The target is YgiN, a quinol monooxygenase from Streptomyces.

Target sequence: MNTAATPYALLVRFTLRQGAETDFDALVSHTVSLIQEHEPKTLAYVVHHTDVPAERVFYELYHCRDAFDVHEQQPYIREFLAERGPLLACAPEVTELIPAAAAWQHDTPYCGVPVSDQRADGAVRP

The starting design is an 81-residue minibinder: VPPPPKIPPGLSPRERREFLAERRELRRFGGPRFARHYRRDAADEGRPPPSDAEVERALAAWLDEQAPWIVARINGARPPR

Backbone model:
């Protein structure tokens, strides 16, 4: 990660239509696998369930704004954005975040996005 | 025979072309899911199955409701989603 880059981060809250949960989760699982394969500058893309059954919260962290723009232009992301629309009860709530502090563990299974220092210090799991 | 798209005012000719292209893409990839859930909702509510024409009108209305989101995308905007 270049120290001159300004990370770009989002928190996105989805409210799903009744009966759309399984379709949404399958679509997301497929999309996340493609992000993992093709987007080394999407540093984190974490999908959360909450205690509200029809709610999903995404935390998204990109190396910089250009990395977010690249992510948005991927064919599978354009398809995700179109396909998830009918599954939502309302427009997603988006909060832009300003990263202020972080701790990263290179070997944690929950931090699967390689960063340059992680690759230098250990194996990236395929 | 879907109704004509409702195009937001104030778009340049380039923005209008981009808006219509994004709307077509949204219909192409999102339309089948919309139709499936629209029919499922009718069945769940005990309503008769909607005709294809009714589904097409509902889809067109839903696409028109997406106009602010489409405009935000063509402008590279905030929020980006």
């Amino acid at each position: 990660m270049n120290t001159a880059a300004t990370p770009y981060a989002l928190l996105v809250r989805f409210t799903l239509r009744q009966g759309a949960e399984t379709d949404f989760d399958a679509l997301v699982s497929h999309t996340v696998s493609l992000i993992q394969e093709h987007e080394p500058k999407t540093l984190a893309y974490v999908v959360h369930h909450t205690d509200v059954p029809a709610e999903r919260v995404f935390y998204e962290l990109y190396h910089c704004r250009d990395a977010f723009d690249v992510h948005e232009q991927q064919p599978y992301i354009r398809e995700f954005l179109a396909e998830r629309g009918p599954l939502l009860a309302c427009a997603p709530e988006v909060t832009e975040l300003i990263p202020a502090a972080a701790a990263w563990q290179h070997d944690t299974p929950y931090c699967g996005v390689p960063v340059s220092d992680q690759r230098a210090d250990g194996a990236v799991r395929p | 025979v879907p109704p004509p798209p409702k195009i937001p005012p104030g778009l340049s000719p380039r923005e209008r072309r981009e808006f219509l292209a994004e709307r077509r893409e949204l219909r192409r990839f999102g339309g089948p899911r919309f139709a499936r859930h629209y029919r499922r909702d009718a069945a769940d509510e005990g309503r008769p199955p909607p005709s294809d024409a009714e589904v097409e009108r509902a889809l067109a209305a839903w696409l028109d409701e997406q106009a602010p989101w489409i405009v935000a995308r063509i402008n590279g905007a905030r929020p980006p989603r």

The site centres on a helical stretch of the target from E72 to L87, where charged side chains surround L81, A82, G85 and P86. Target R17, G19, A20 and D23 lie on one side, and strand residues including L10, V12, V94 and E96 on the other. The binder meets this surface with two helices and a C-terminal loop.

All structures and binding outcomes here are computed predictions, and none comes from an assay. Each design is compared with its parent, the best design so far. Changes are always in the binder.

Design 1 is E22→I/E25→R/F29→Q. Both glutamates form salt bridges with target R78, and F29 lies against target E79. If you make these changes, predicted binding goes down sharply. The binder has no reliable placement. Removing both acids while putting a positive charge beside the target arginine is a plausible cause.

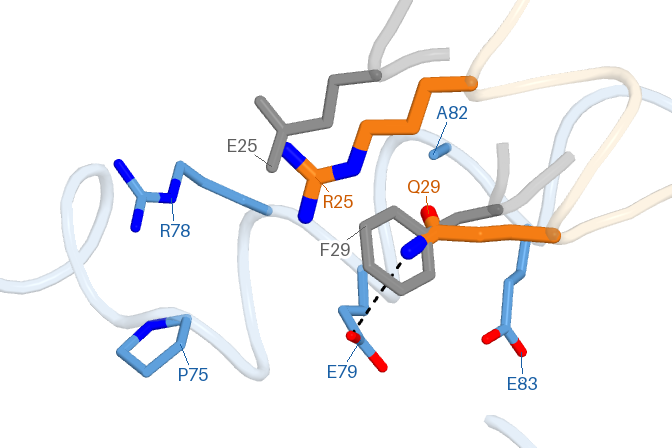
F29→Q and E25→R near target R78, E79 and A82, with old side chains gray, new ones orange and target residues blue. In every panel, a dashed line is a polar contact in that particular model; a bond that most other predictions lack is treated as absent in the text.

Design 2 is G30→I/H37→Q/D41→E. G30 grazes target A82, E83 and P86. H37 rests on target A20 and L87 and hydrogen-bonds to D23, while D41 pairs with target R17. For this variant, modelled binding deteriorates greatly. Its position is uncertain, so crowding at 30 and loss of the histidine contacts are only guesses.

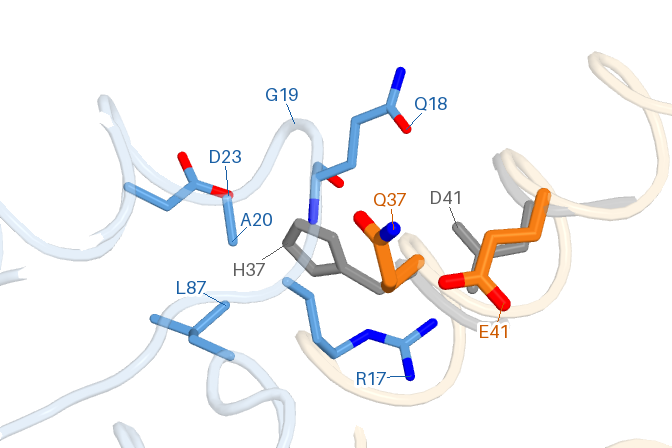
H37→Q and D41→E, overlaid on the parent's pose, near target R17, A20, D23 and L87.

Design 3, E22→D/E25→V/W62→L, alters both partners of target R78 and the tryptophan covering target G85 and P86. It is predicted to be strongly affinity-lowering. No dependable complex emerges, perhaps because the smaller side chains sacrifice both charge pairing and packing.

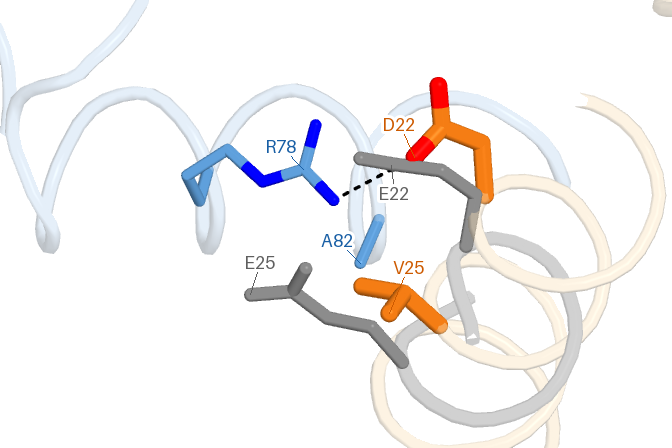
E25→V and E22→D beside target R78 and A82.

Design 4 is E25→Q/F34→D. E25 pairs with target R78, and F34 sits on target P86. With these changes, computed affinity falls steeply. The binding mode is unresolved, but a carboxylate probably makes a poor neighbour for the nonpolar proline ring.

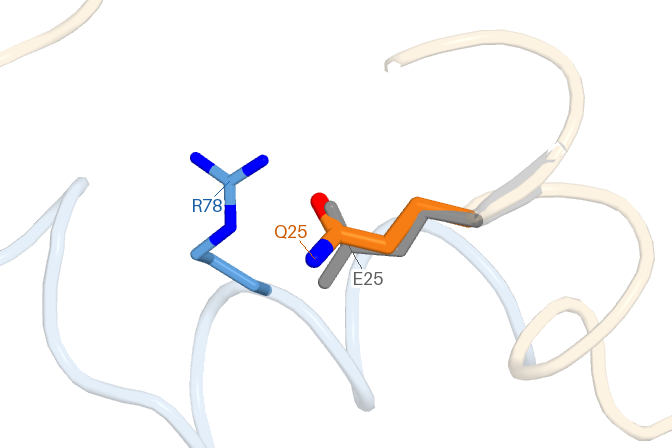
E25→Q, overlaid on the parent's pose, beside target R78.

Design 5 is L26→I/R40→E/D41→H. L26 touches target A82, R40 hydrogen-bonds to the target backbone at G19, and D41 pairs with target R17. The thing to know about this set is that it greatly weakens the predicted interaction. The geometry is unreliable, though glutamate cannot replace arginine as a hydrogen-bond donor and histidine lacks aspartate's negative charge.

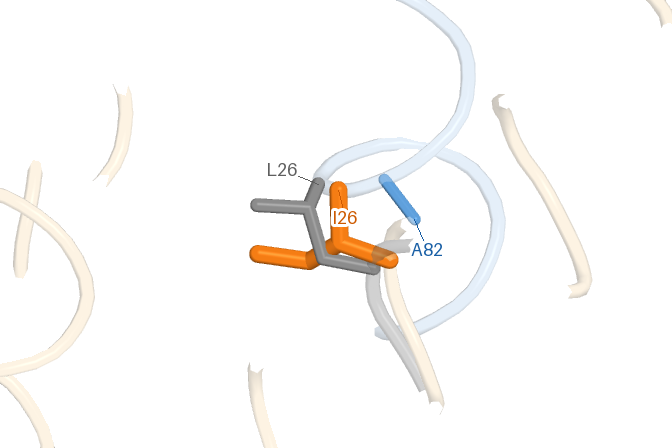
L26→I beside target A82.

Design 6 is F29→M/R78→N. F29 contacts target E79, and binder R78 bridges to target E96 while lying near the like-charged R65. If you make this pair, expected binding goes far down. Without a trustworthy structure, the contacts offer no explanation.

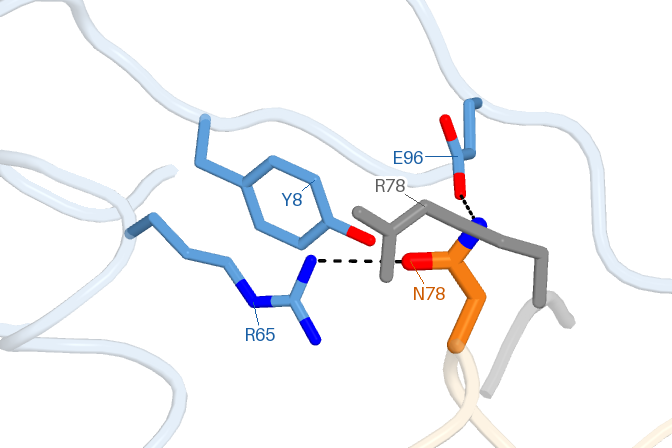
Binder R78→N near target Y8, R65 and E96.

Design 7, F29→W/R78→M/R81→K, changes the same two residues plus R81, which lies across target L10, V12 and V94, pairs with E72 and makes a backbone hydrogen bond with R84. For this variant, predicted binding deteriorates severely. The binder finds no clear seat. Keeping the charge at 81 does not appear sufficient in this combination.

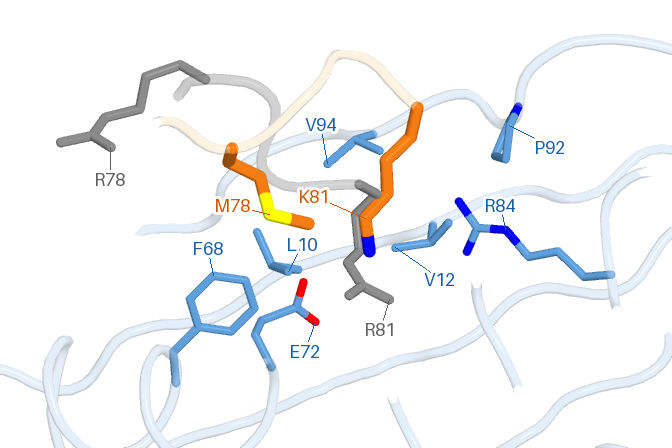
R81→K and R78→M near target L10, V12, E72 and V94.

Design 8, F29→K/G76→Y, replaces the ring against target E79 and a glycine that brushes target R65. It is modelled as strongly affinity-lowering. Docking is uncertain, although lysine could in principle pair with that glutamate. Losing either the ring or the glycine's flexibility may be responsible.

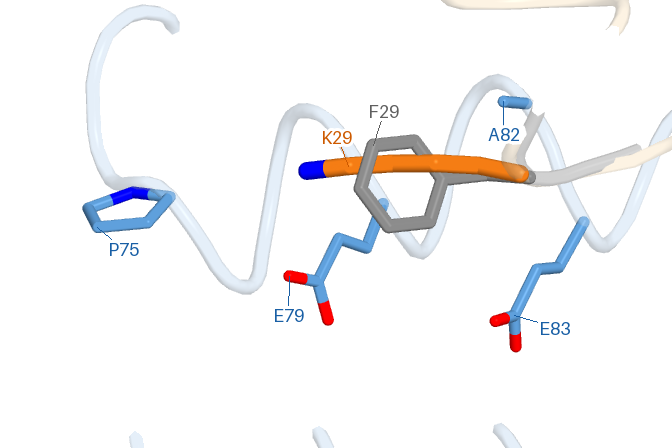
F29→K, overlaid on the parent's pose, near target E79, A82 and E83.

Design 9 is R33→V/A77→E. R33 lies against target E83 and L87, with a salt bridge to the former, and A77 has no lasting contact. With these changes, predicted affinity rises greatly. V33 gives up the salt bridge but touches target E83, P86 and L87, while E77 stays off the interface. A compact hydrophobic group probably suits this patch, though the two changes are not tested apart. This becomes the parent.

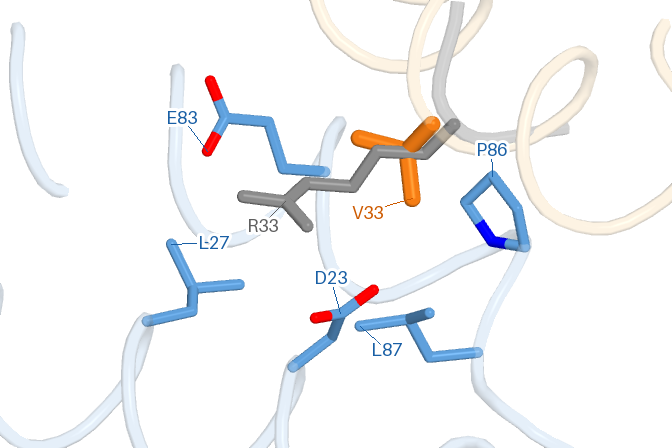
R33→V against target E83, P86 and L87.

Design 10 is L26→I/V33→A/R81→M. L26 touches target A82, V33 occupies the patch just described, and R81 now pairs with target E60 and E72 and rests on V94. This set weakens the computed interaction drastically. No convincing arrangement remains, possibly because both packing at 33 and charge at 81 are given up.

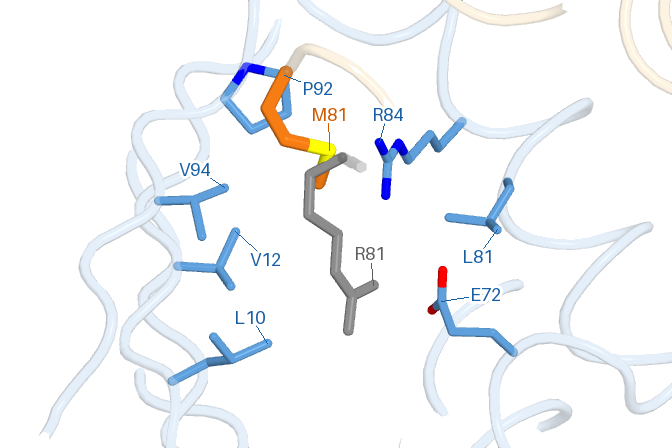
R81→M near target E72, R84 and V94.

Design 11 is F34→L/R78→N/P79→S. F34 covers target P86, binder R78 leans on target R65, and P79 lies on target L10, V94 and E96. If you make these changes, predicted binding goes down. L34 keeps the proline contact, but N78 only skims target R65 and F68, and S79 scarcely reaches target E72. Lost packing on the strands is a likely cost.

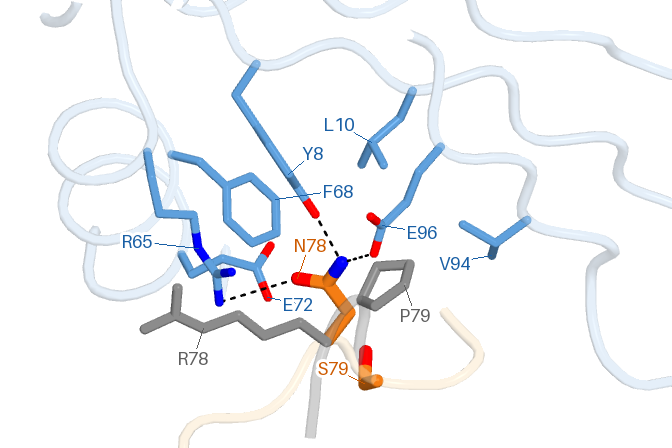
R78→N and P79→S near target L10, R65, E72, V94 and E96.

Design 12, F29→R/D41→Y/W62→H, replaces the partners of target E79, R17 and the G85–P86 pair, respectively. For this variant, expected binding deteriorates sharply. The complex is poorly defined; losing two broad hydrophobic surfaces and a salt bridge could account for that.

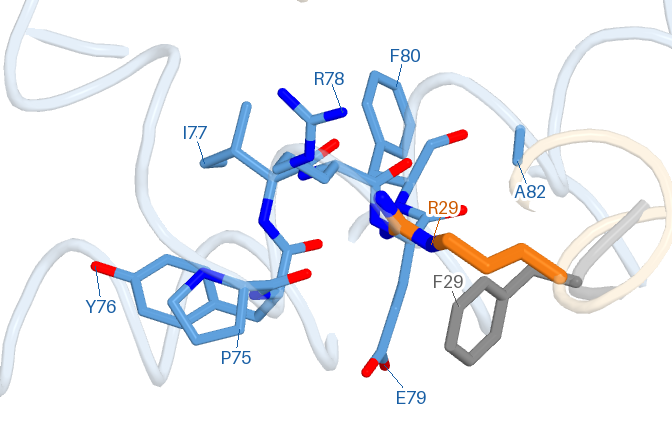
F29→R, overlaid on the parent's pose, near target R78, E79 and A82.

Design 13 is E22→I/D41→E/R78→G. E22 pairs with target R78, D41 pairs with target R17, and binder R78 presses against target R65. The variant is predicted to be affinity-enhancing and becomes the parent. I22 makes no persistent contact, E41 keeps the salt bridge, and G78 lightly meets target E96. The arginine beside target R65 is gone, and binder R73 no longer sits near target R78, so reduced repulsion may explain the gain. E22→I and D41→E also occur in designs 1 and 2, suggesting that those losses come from the accompanying changes or the different parent.

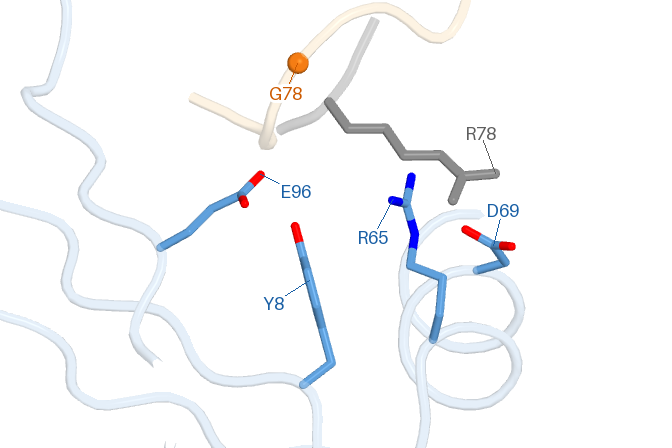
Binder R78→G near target R65, D69 and E96.

Design 14 is L26→E/P79→V/R81→M. L26 touches target A82, P79 covers the target strands, and R81 pairs with target E72 and contacts P92. With these changes, modelled affinity falls. E26 still meets target A82, V79 merely grazes target R84 and V94, and M81 moves onto target V12 and F14. Binder R73 also leaves target E72 and nears target R78. The new nonpolar contacts apparently do not repay the lost salt bridges and proline packing.

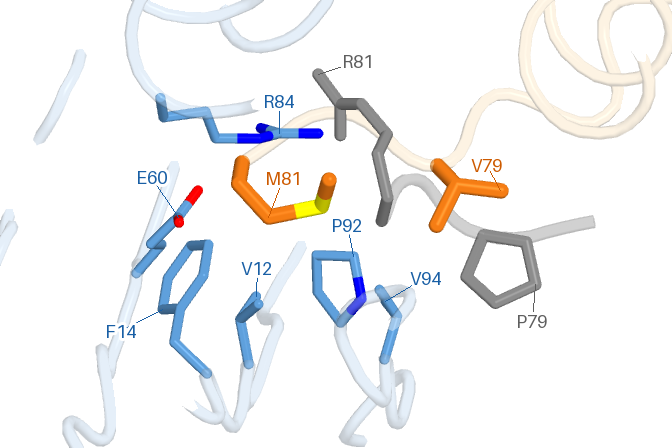
R81→M and P79→V, with the parent overlaid on the new pose, near target V12, F14, R84 and V94.

Design 15 is E25→Y/V33→F/R81→Y. E25 rests on target R78, V33 on target E83, P86 and L87, and R81 engages target E72 and P92. The thing to know is that this combination greatly weakens the predicted interaction. Y25 adds target A82, and F33 adds target D23 and L27. Y81 contacts target V12, E60 and L81 and hydrogen-bonds to Y45. However, the salt bridge at 81 disappears, binder W69 leaves target L81, and P79 leaves target E96. The bulky rings may gain contacts by displacing better ones.

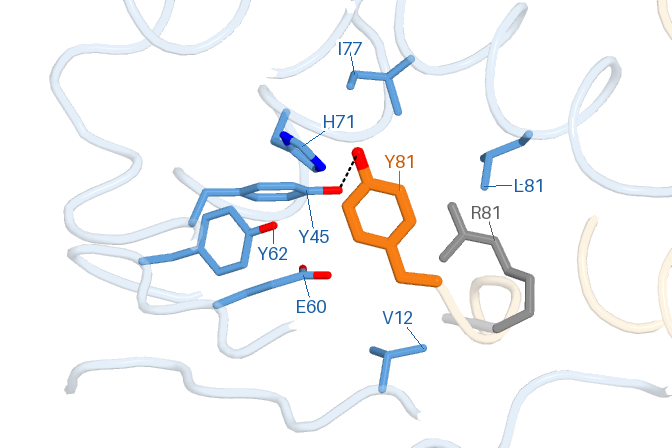
R81→Y among target V12, Y45, E60 and L81.

Design 16, L26→F/V33→A, changes the residues on target A82 and on the E83, P86 and L87 patch. If you make this pair, computed binding goes down steeply. F26 retains its contact, but A33 reaches only target P86. Binder R81 loses target E72, and R73 approaches target R78. Alanine is probably too small, consistent with design 10, though both designs also change L26.

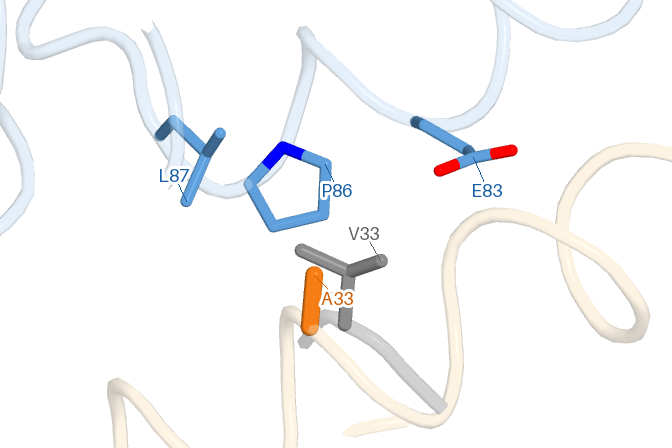
V33→A beside target E83, P86 and L87.

Design 17 is H37→K/W69→Y. H37 contacts target A20 and L87 and hydrogen-bonds to D23, and W69 lies on target L81. For this variant, predicted binding deteriorates. K37 keeps the nonpolar contacts but trades target D23 for the backbone of Q18, close to the positive R17. Y69 only brushes target L81 and R84. Binder R40, R73 and R81 lose target G19, E72 and P92, respectively. Repulsion and thinner packing may both contribute.

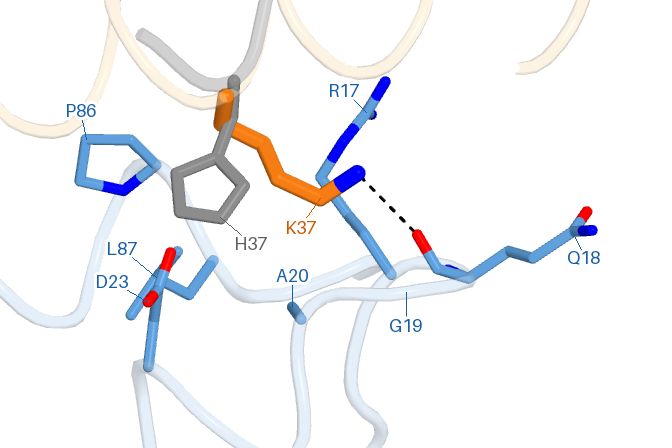
H37→K near target R17, Q18, A20 and D23.

The best overall is design 13, carrying E22→I/R33→V/D41→E/A77→E/R78→G. It is predicted to bind far better than the start, and its interface is modelled with confidence.

Final sequence: VPPPPKIPPGLSPRERREFLAIRRELRRFGGPVFARHYRREAADEGRPPPSDAEVERALAAWLDEQAPWIVARINGEGPPR

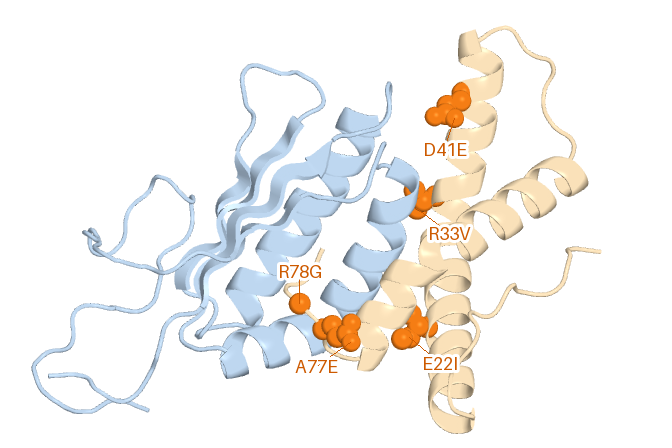
The final complex, with the target pale blue, the binder pale orange and side chains that differ from the start as orange spheres.

The predictions favor a hydrophobic centre, with a compact valine at binder position 33 and F34 and W62 around target P86, flanked by L26 on target A82, F29 on target E79 and W69 on target L81. At one edge they favor an acid at 41 for target R17, with R36, H37 and R40 serving target D23. At the other they favor P79 on the target strands and arginines at 73 and 81 for target E72. Binder E25 stays against target R78, whereas the salt bridge from position 22 appears dispensable.

The predictions disfavor positive charge near target R17, R65 or R78, alanine or phenylalanine at 33, polar replacements for the central aromatics, and trading the arginine at 81 for extra packing. Every design combines changes, so each preference for a single position remains an inference.